Biochemist: The target is a DUF4288 domain-containing protein: MRYLTEAFIIGALKRGRPVEQFLGPVSAPRRLGVAYVEVRPTKAAYEVYIHTVEDVGHERFLDLVEFPPLNADEDEEEFGRLIATADDPSTALAAAEEATGAVRERWVNESLVQGEYGDFVRAGRPAERSPDGHPWPSRLAGN

The starting design is a 65-residue minibinder: MKTPAEKRAYLARNADKMARILRRYSRQGVTREAFAAMMRARLGPRFGDVLVEEFLEDVYRRADQ

A model of the two together, with the target as the first chain:
């Protein structure tokens, strides 16, 4: 099963393992991108990063961490942009969901977000809804 | 434009993440030489050679723990 239950999300974060969620396509002048959100545990806190990257993948190149940031002129976009910090996993998840439109039911372990990106690529990059019918969070945030 | 100190702090904040990625790549057969070449290409233009080499040393140290 790709998506984590809430108990497994909390467990992963408490063990120092990030969780991620694919948010869908984003548009920028002259380029298409995709977004994903990450909750990253540190020694001091749980940090929330938004990743907005160029959509340069194909079926043989799905590792989103290798994709260049869509806003390449910004130094602090190379590894995602920090958008929230929290002291506990539940607060971090809520902050991520509120800020990005991410939903509790679609979090995955680190590195598994490329599976949903792969589905997106294989389905022909549907603009409004994921292949399983949910509206993209990136579209709900107003593009 | 960020100062070198701010760029160094940003790289340091991401070293644990890159150490996890390096460990995954190592299991897939990617050499550290190949990983370093990729990081130099991606980060060199924005961070400069000195900061990228410091970052790589930090990432290796964390990955070896």
């Amino acid at each position: 099963m790709r998506y984590l239950t809430e108990a497994f999300i909390i467990g992963a974060l408490k063990r120092g393992r990030p969780v991620e969620q694919f948010l869908g396509p984003v548009s920028a002048p002259r380029r298409l991108g995709v977004a994903y959100v990450e909750v990253r545990p540190t020694k001091a806190a749980y940090e929330v990063y938004i990743h907005t990257v160029e959509d340069v993948g194909h079926e043989r190149f799905l590792d989103l961490v290798e994709f260049p940031p869509l806003n390449a002129d910004e130094d602090e976009e190379e590894f995602g942009r920090l958008i929230a910090t929290a002291d506990d996993p539940s607060t971090a998840l809520a902050a991520a969901e509120e800020a990005t439109g991410a939903v509790r039911e679609r979090w995955v372990n680190e590195s598994l977000v490329q599976g949903e990106y792969g589905d997106f690529v294989r389905a022909g990059r549907p603009a409004e809804r994921s292949p399983d019918g949910h509206p993209w969070p990136s579209r709900l945030a107003g593009n | 434009m960020k100062t070198p100190a701010e760029k160094r702090a940003y790289l340091a904040r991401n070293a644990d993440k890159m150490a996890r990625i390096l460990r995954r790549y190592s299991r897939q057969g990617v050499t550290r030489e190949a990983f370093a070449a990729m990081m130099r290409a991606r980060l060199g233009p924005r961070f400069g050679d000195v900061l990228v080499e410091e970052f790589l040393e930090d990432v290796y140290r964390r990955a070896d723990q």

Where do they meet?

Structural biologist: Mainly the binder's first two helices cover an acidic stretch of the target, from Asp63 to Glu78, along with Phe79 and the strand residues Glu38 and Arg40. All structures and binding effects here are computed, and no binder has been made or assayed.

Biochemist: In the binder's second helix, Arg46 hydrogen-bonds to the backbone of target Ala72. What does Arg46Tyr do?

Structural biologist: It is a predicted loss. Tyrosine rests against target Glu74 and Asp75 without that bond, and a neutral ring probably suits this acidic patch less well.

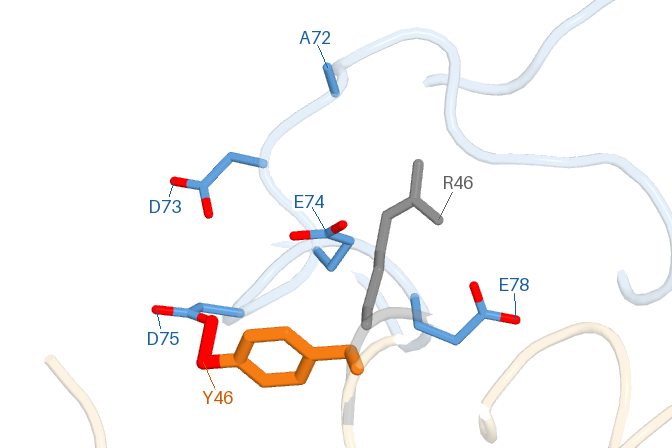
Arg46Tyr near target Ala72, Glu74 and Asp75, with the old side chain gray, the new one orange and target residues blue. Dashes in these pictures mark polar contacts in a single prediction; the description keeps to bonds found in a majority of the models.

Biochemist: Arg13, in the first helix, only grazes target Arg40, Glu47 and Tyr49. And Arg13Leu?

Structural biologist: The calculation disfavors it and yields no reliable pose. Such light contacts explain little, though positive charge near Glu47 may matter.

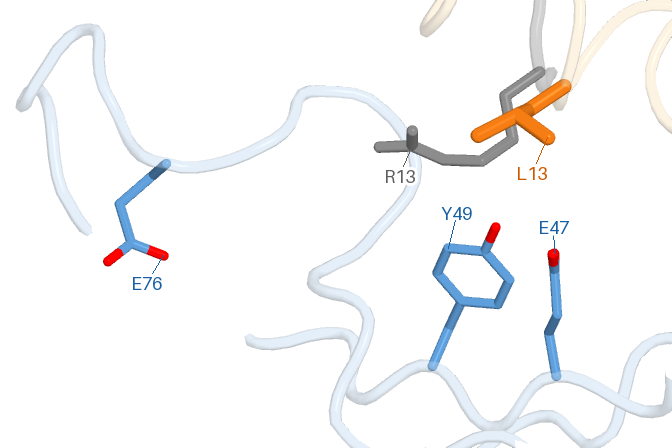
Arg13Leu with target Glu47, Tyr49 and Glu76.

Biochemist: Further along that helix, Tyr25 hydrogen-bonds to target Asp63. What about Tyr25Glu?

Structural biologist: Predicted affinity falls sharply, and the binder's placement becomes uncertain. The change removes a ring and likely brings negative charge close to target Asp63 and Glu66.

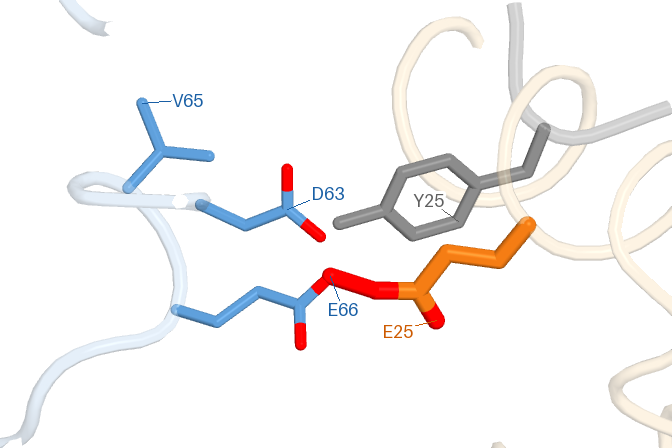
Tyr25Glu with target Asp63, Val65 and Glu66.

Biochemist: And Tyr25Phe, which removes only the hydroxyl bonded to Asp63?

Structural biologist: That is a predicted gain, and it enters the parent sequence. Phenylalanine lies against target Val65 and Glu66, suggesting that the ring matters more than the hydrogen bond. Elsewhere, binder Leu11 reaches target Phe79, while binder Lys2 loses its hold on Asp75 and Glu76.

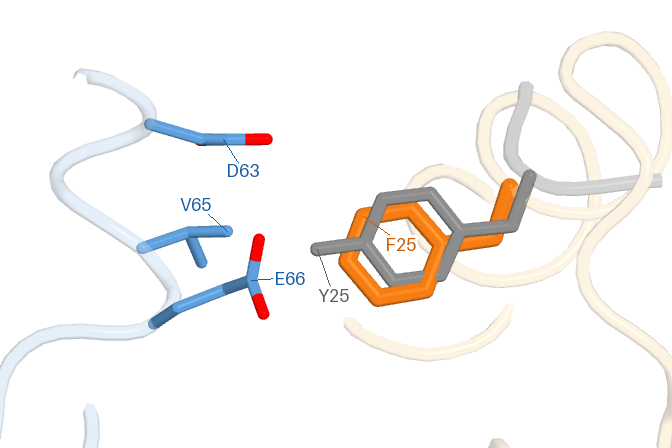
Tyr25Phe with target Asp63, Val65 and Glu66.

Biochemist: Asn14, in the first helix, hydrogen-bonds to target Arg40 and touches Phe79. How does Asn14Met fare?

Structural biologist: It is expected to hurt badly, with no dependable pose. Methionine lacks the amide oxygen that presumably makes a good partner for Arg40.

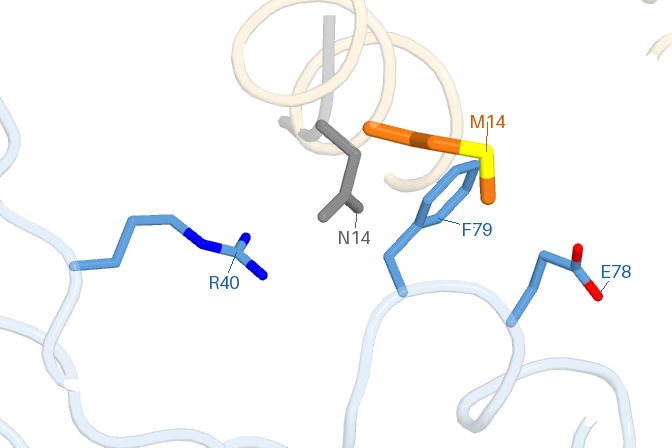
Asn14Met overlaid on the parent's pose, with target Arg40, Glu78 and Phe79.

Biochemist: A turn earlier, Tyr10 contacts target Asp75, Glu76 and Phe79, and hydrogen-bonds to the backbone of Glu78 and Phe79. What happens with Tyr10Ile?

Structural biologist: It is predicted to boost binding, so it carries forward. Isoleucine gives up the hydrogen bonds but still touches Glu76 and Phe79. Binder Lys2 regains Asp75 and Glu76, and binder Phe47 meets Phe79. A smaller nonpolar group may let its neighbors settle closer.

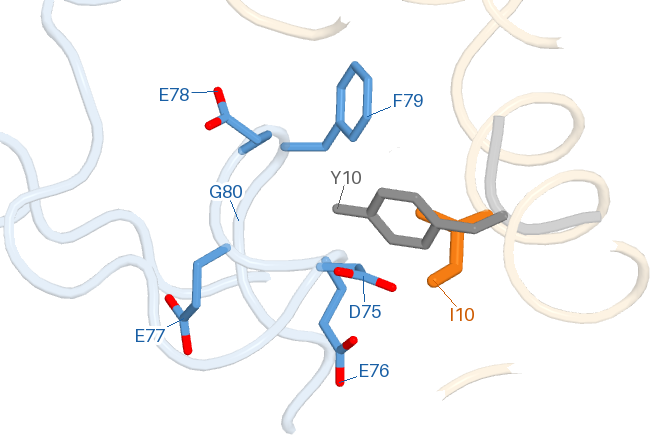
Tyr10Ile beside the target stretch from Asp75 to Gly80.

Biochemist: Lys7, early in the first helix, just brushes target Asp75. What about Lys7Glu?

Structural biologist: Predicted affinity falls. Glutamate finds no steady partner. Although binder Arg13 now pairs with target Glu76, Lys2 loses its salt bridges to Glu74 and Glu76, and Arg46 its bond to Ala72. Repulsion from the acidic stretch is a plausible cause.

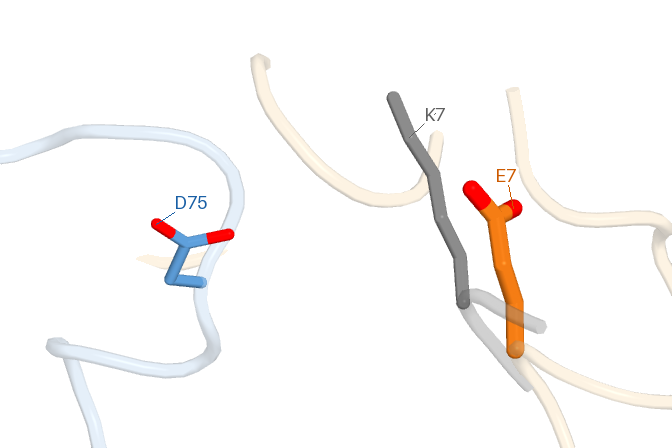
Lys7Glu with target Asp75.

Biochemist: Ile10 sits against target Glu76 and Phe79. What does Ile10Glu do?

Structural biologist: The calculation strongly disfavors it. Glutamate hardly reaches either residue, and binder Lys2 slips from target Glu74 and Asp75. A carboxylate probably fits poorly between an acid and an aromatic ring.

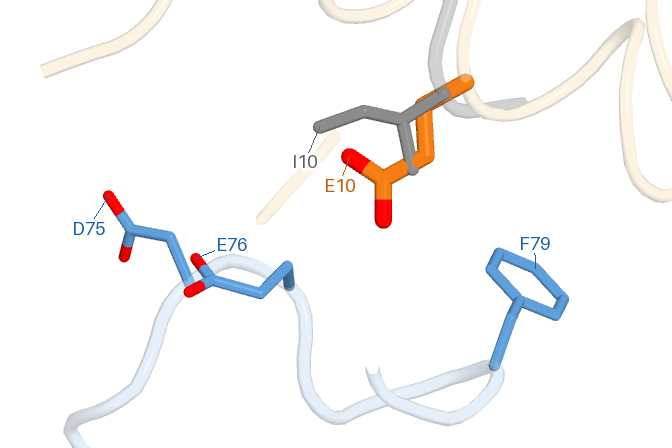
Ile10Glu with target Asp75, Glu76 and Phe79.

Biochemist: Consider Lys2Leu+Lys7His+Phe47Lys. Lys2, in the opening loop, forms salt bridges with target Glu74 and Glu76. Lys7 skims Asp75, and Phe47, in the second helix, leans on Asp75 and Phe79.

Structural biologist: This mutant is a large predicted loss, without a trustworthy pose. Losing lysines near the acids or the ring beside Phe79 could each contribute, but the effects cannot be separated.

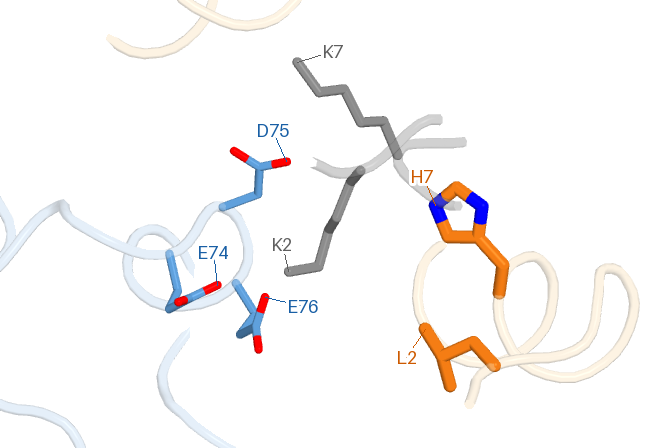
Lys2Leu+Lys7His overlaid on the parent's pose, with target Glu74, Asp75 and Glu76.

Biochemist: Leu11, in the first helix, touches target Phe79. How about Leu11Phe?

Structural biologist: Predicted binding is about the same, so leucine stays. Phenylalanine also touches Phe79, and binder Ile10 picks up Asp75. Either nonpolar side chain seems adequate.

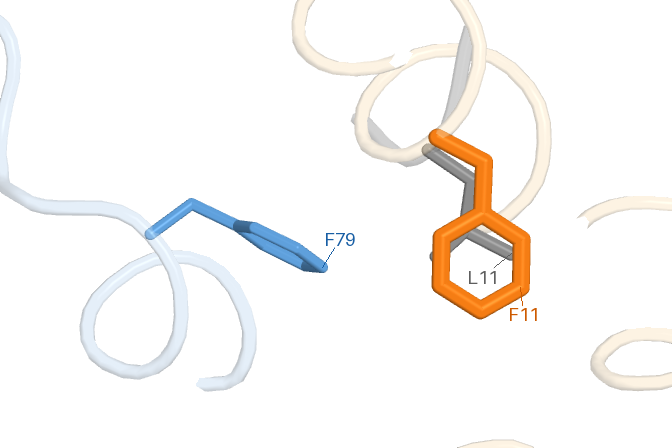
Leu11Phe with target Phe79.

Biochemist: Take Arg13Lys+Asn14Gln+Met38Phe. Arg13 lies loosely by target Arg40, Glu47 and Tyr49, and Asn14 bonds to Arg40 and touches Phe79. Met38, in the second helix, now scarcely meets target Glu66.

Structural biologist: The calculation favors this mutant, which becomes the parent sequence. Lys13 forms a salt bridge with target Glu47, Gln14 keeps the asparagine's contacts, and Phe38 rests on Glu66. Binder Lys7 also pairs with Asp75, while binder Met18 and Phe55 leave Phe79, and Arg42 loses its bridge to Glu78. Better charge pairing and packing may both contribute, but no single change can take the credit.

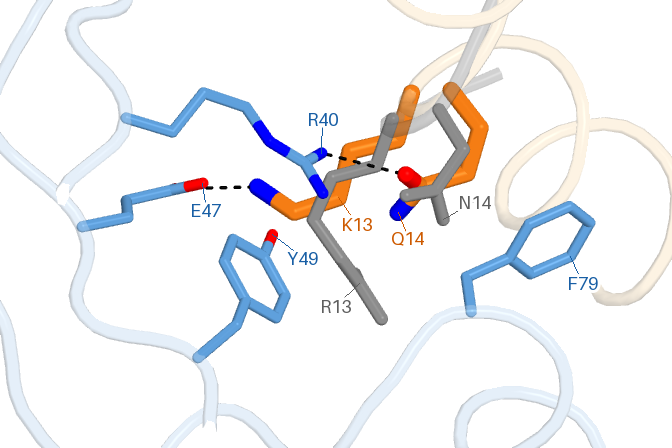
Arg13Lys+Asn14Gln with target Arg40, Glu47, Tyr49 and Phe79.

Biochemist: Lys17, in the first helix, pairs with target Glu38 and lies against the like-charged Arg40. What if the charge is reversed, as in Lys17Glu?

Structural biologist: Predicted affinity barely moves, and the change is not kept. Glutamate pairs with Arg40 but sits near Glu38, apparently trading one attraction and repulsion for another.

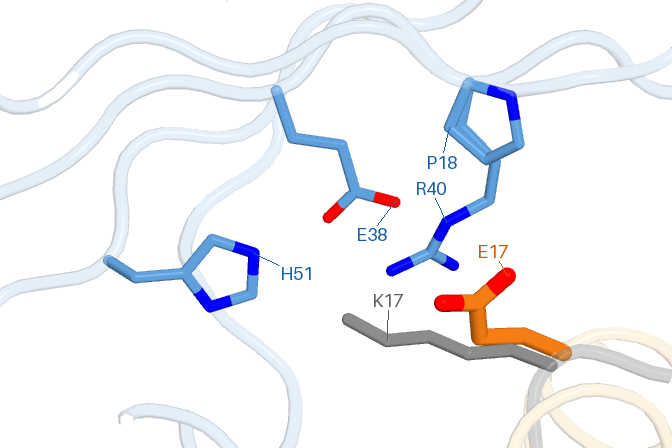
Lys17Glu with target Pro18, Glu38, Arg40 and His51.

Biochemist: And Lys17Thr, leaving no charge between target Glu38 and Arg40?

Structural biologist: The calculation is again indifferent, so lysine remains. Threonine simply touches Arg40, which suggests that charge here brings little net benefit.

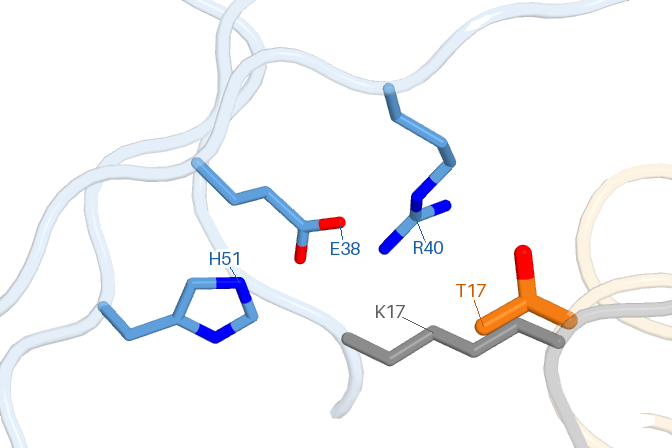
Lys17Thr with target Glu38, Arg40 and His51.

Biochemist: What about Lys2Ile+Ile21Pro+Arg24Val? Lys2 pairs with target Glu74 and Glu76. In the first helix, Ile21 contacts target Val65, and Arg24 pairs with Asp63 and touches Ser111.

Structural biologist: Together they are predicted to diminish binding greatly, and no convincing pose emerges. The charges behind those salt bridges are gone and proline may distort the helix, though the blame cannot be apportioned.

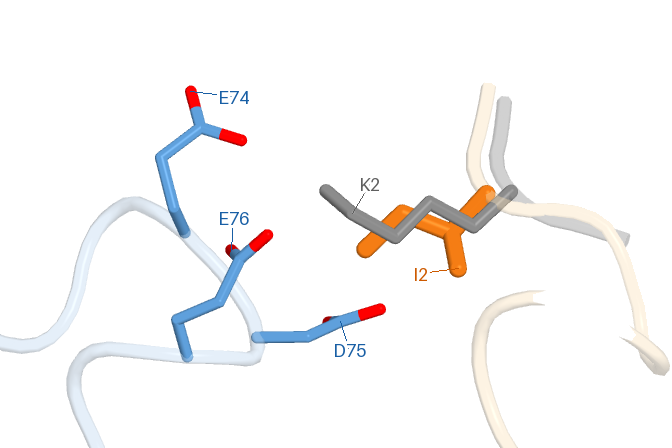
Lys2Ile overlaid on the parent's pose, with target Glu74, Asp75 and Glu76.

Biochemist: In the second helix, Arg42 bonds to the backbone of target Glu66 and Phe67 and touches Pro68 and Pro69. Arg46 bonds to the Ala72 backbone and pairs with Asp75 and Glu78, while Phe47 meets Asp75 and Phe79. How does Arg42Asp+Arg46Lys+Phe47Tyr fare?

Structural biologist: Predicted affinity drops steeply, leaving the pose unresolved. Aspartate may be repelled by the acidic surface, lysine may not reproduce arginine's bonding, and the added hydroxyl may not fit. Any of these could be responsible.

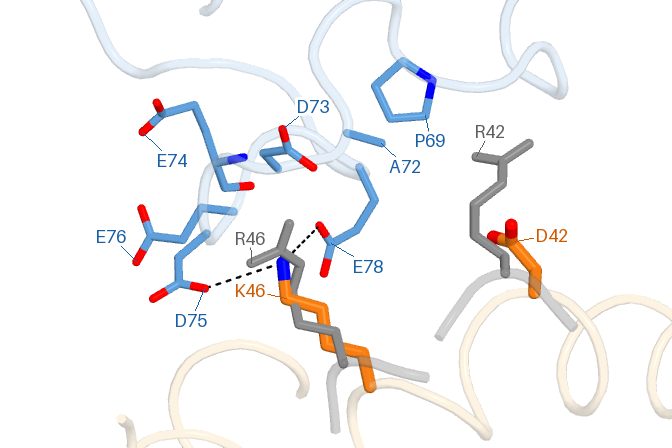
Arg42Asp+Arg46Lys with target Pro69, Ala72, Asp75 and Glu78.

Biochemist: And Lys2Arg+Leu11Tyr+Lys13Leu? Lys2 pairs with target Glu74 and Glu76, Leu11 touches Phe79, and Lys13 pairs with Glu47.

Structural biologist: The combination is expected to hurt severely, and the binder cannot be placed with confidence. Leucine at 13 was disfavored by itself earlier, so it is a suspect, but the other changes may contribute.

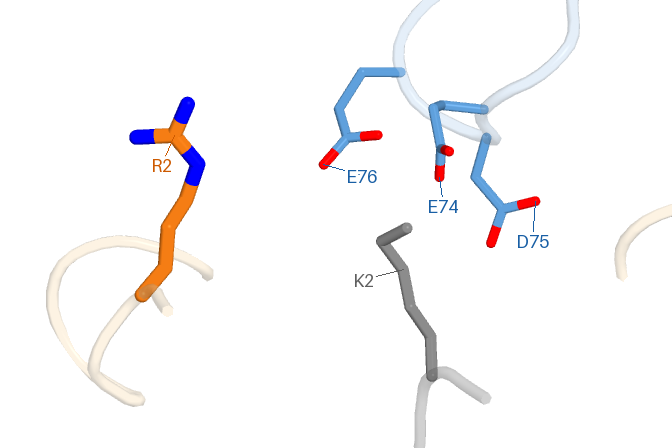
Lys2Arg overlaid on the parent's pose, with target Glu74, Asp75 and Glu76.

Biochemist: Which design comes out best?

Structural biologist: The one carrying Tyr10Ile+Arg13Lys+Asn14Gln+Tyr25Phe+Met38Phe, a large predicted gain over the start, with a confidently modelled interface: MKTPAEKRAILAKQADKMARILRRFSRQGVTREAFAAFMRARLGPRFGDVLVEEFLEDVYRRADQ

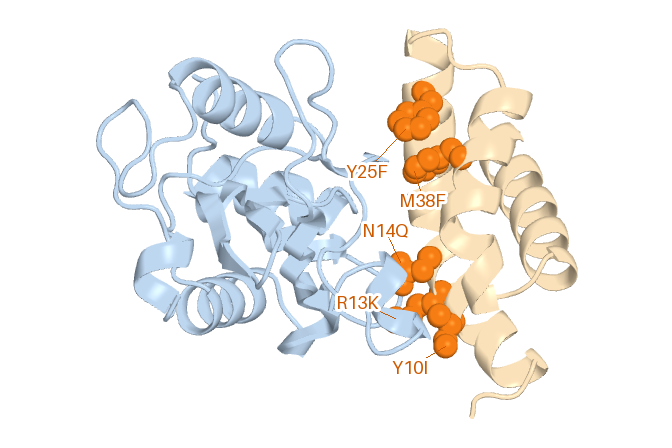
The final complex, with the target pale blue, the binder pale orange and side chains that differ from the start as orange spheres.

Biochemist: So what does this target want from a binder?

Structural biologist: The predictions favor nonpolar packing surrounded by positive charge. Binder Ile10, Leu11, Leu43 and Phe47 gather around target Phe79, while Ile21 covers Val65, and Phe25 and Phe38 lie against Glu66. At 10 and 25, those side chains are preferred to a hydrogen-bonding tyrosine. Position 14 suits an amide that can bond to target Arg40.

Binder Lys2, Lys7 and Arg46 engage the target's acids from Glu74 to Glu78, Lys13 meets Glu47, Arg20 meets Glu110, Arg24 meets Asp63, and Arg42 holds the backbone at Glu66 and Phe67. Of these, only positions 7, 13 and 46 were changed alone, so the case for the others is less direct. Position 17 is tolerant, and 11 accepts phenylalanine.

The calculations argue against glutamate at 7, 10 or 25, leucine at 13, methionine at 14 and tyrosine at 46, and proline within the first helix is best avoided on general grounds.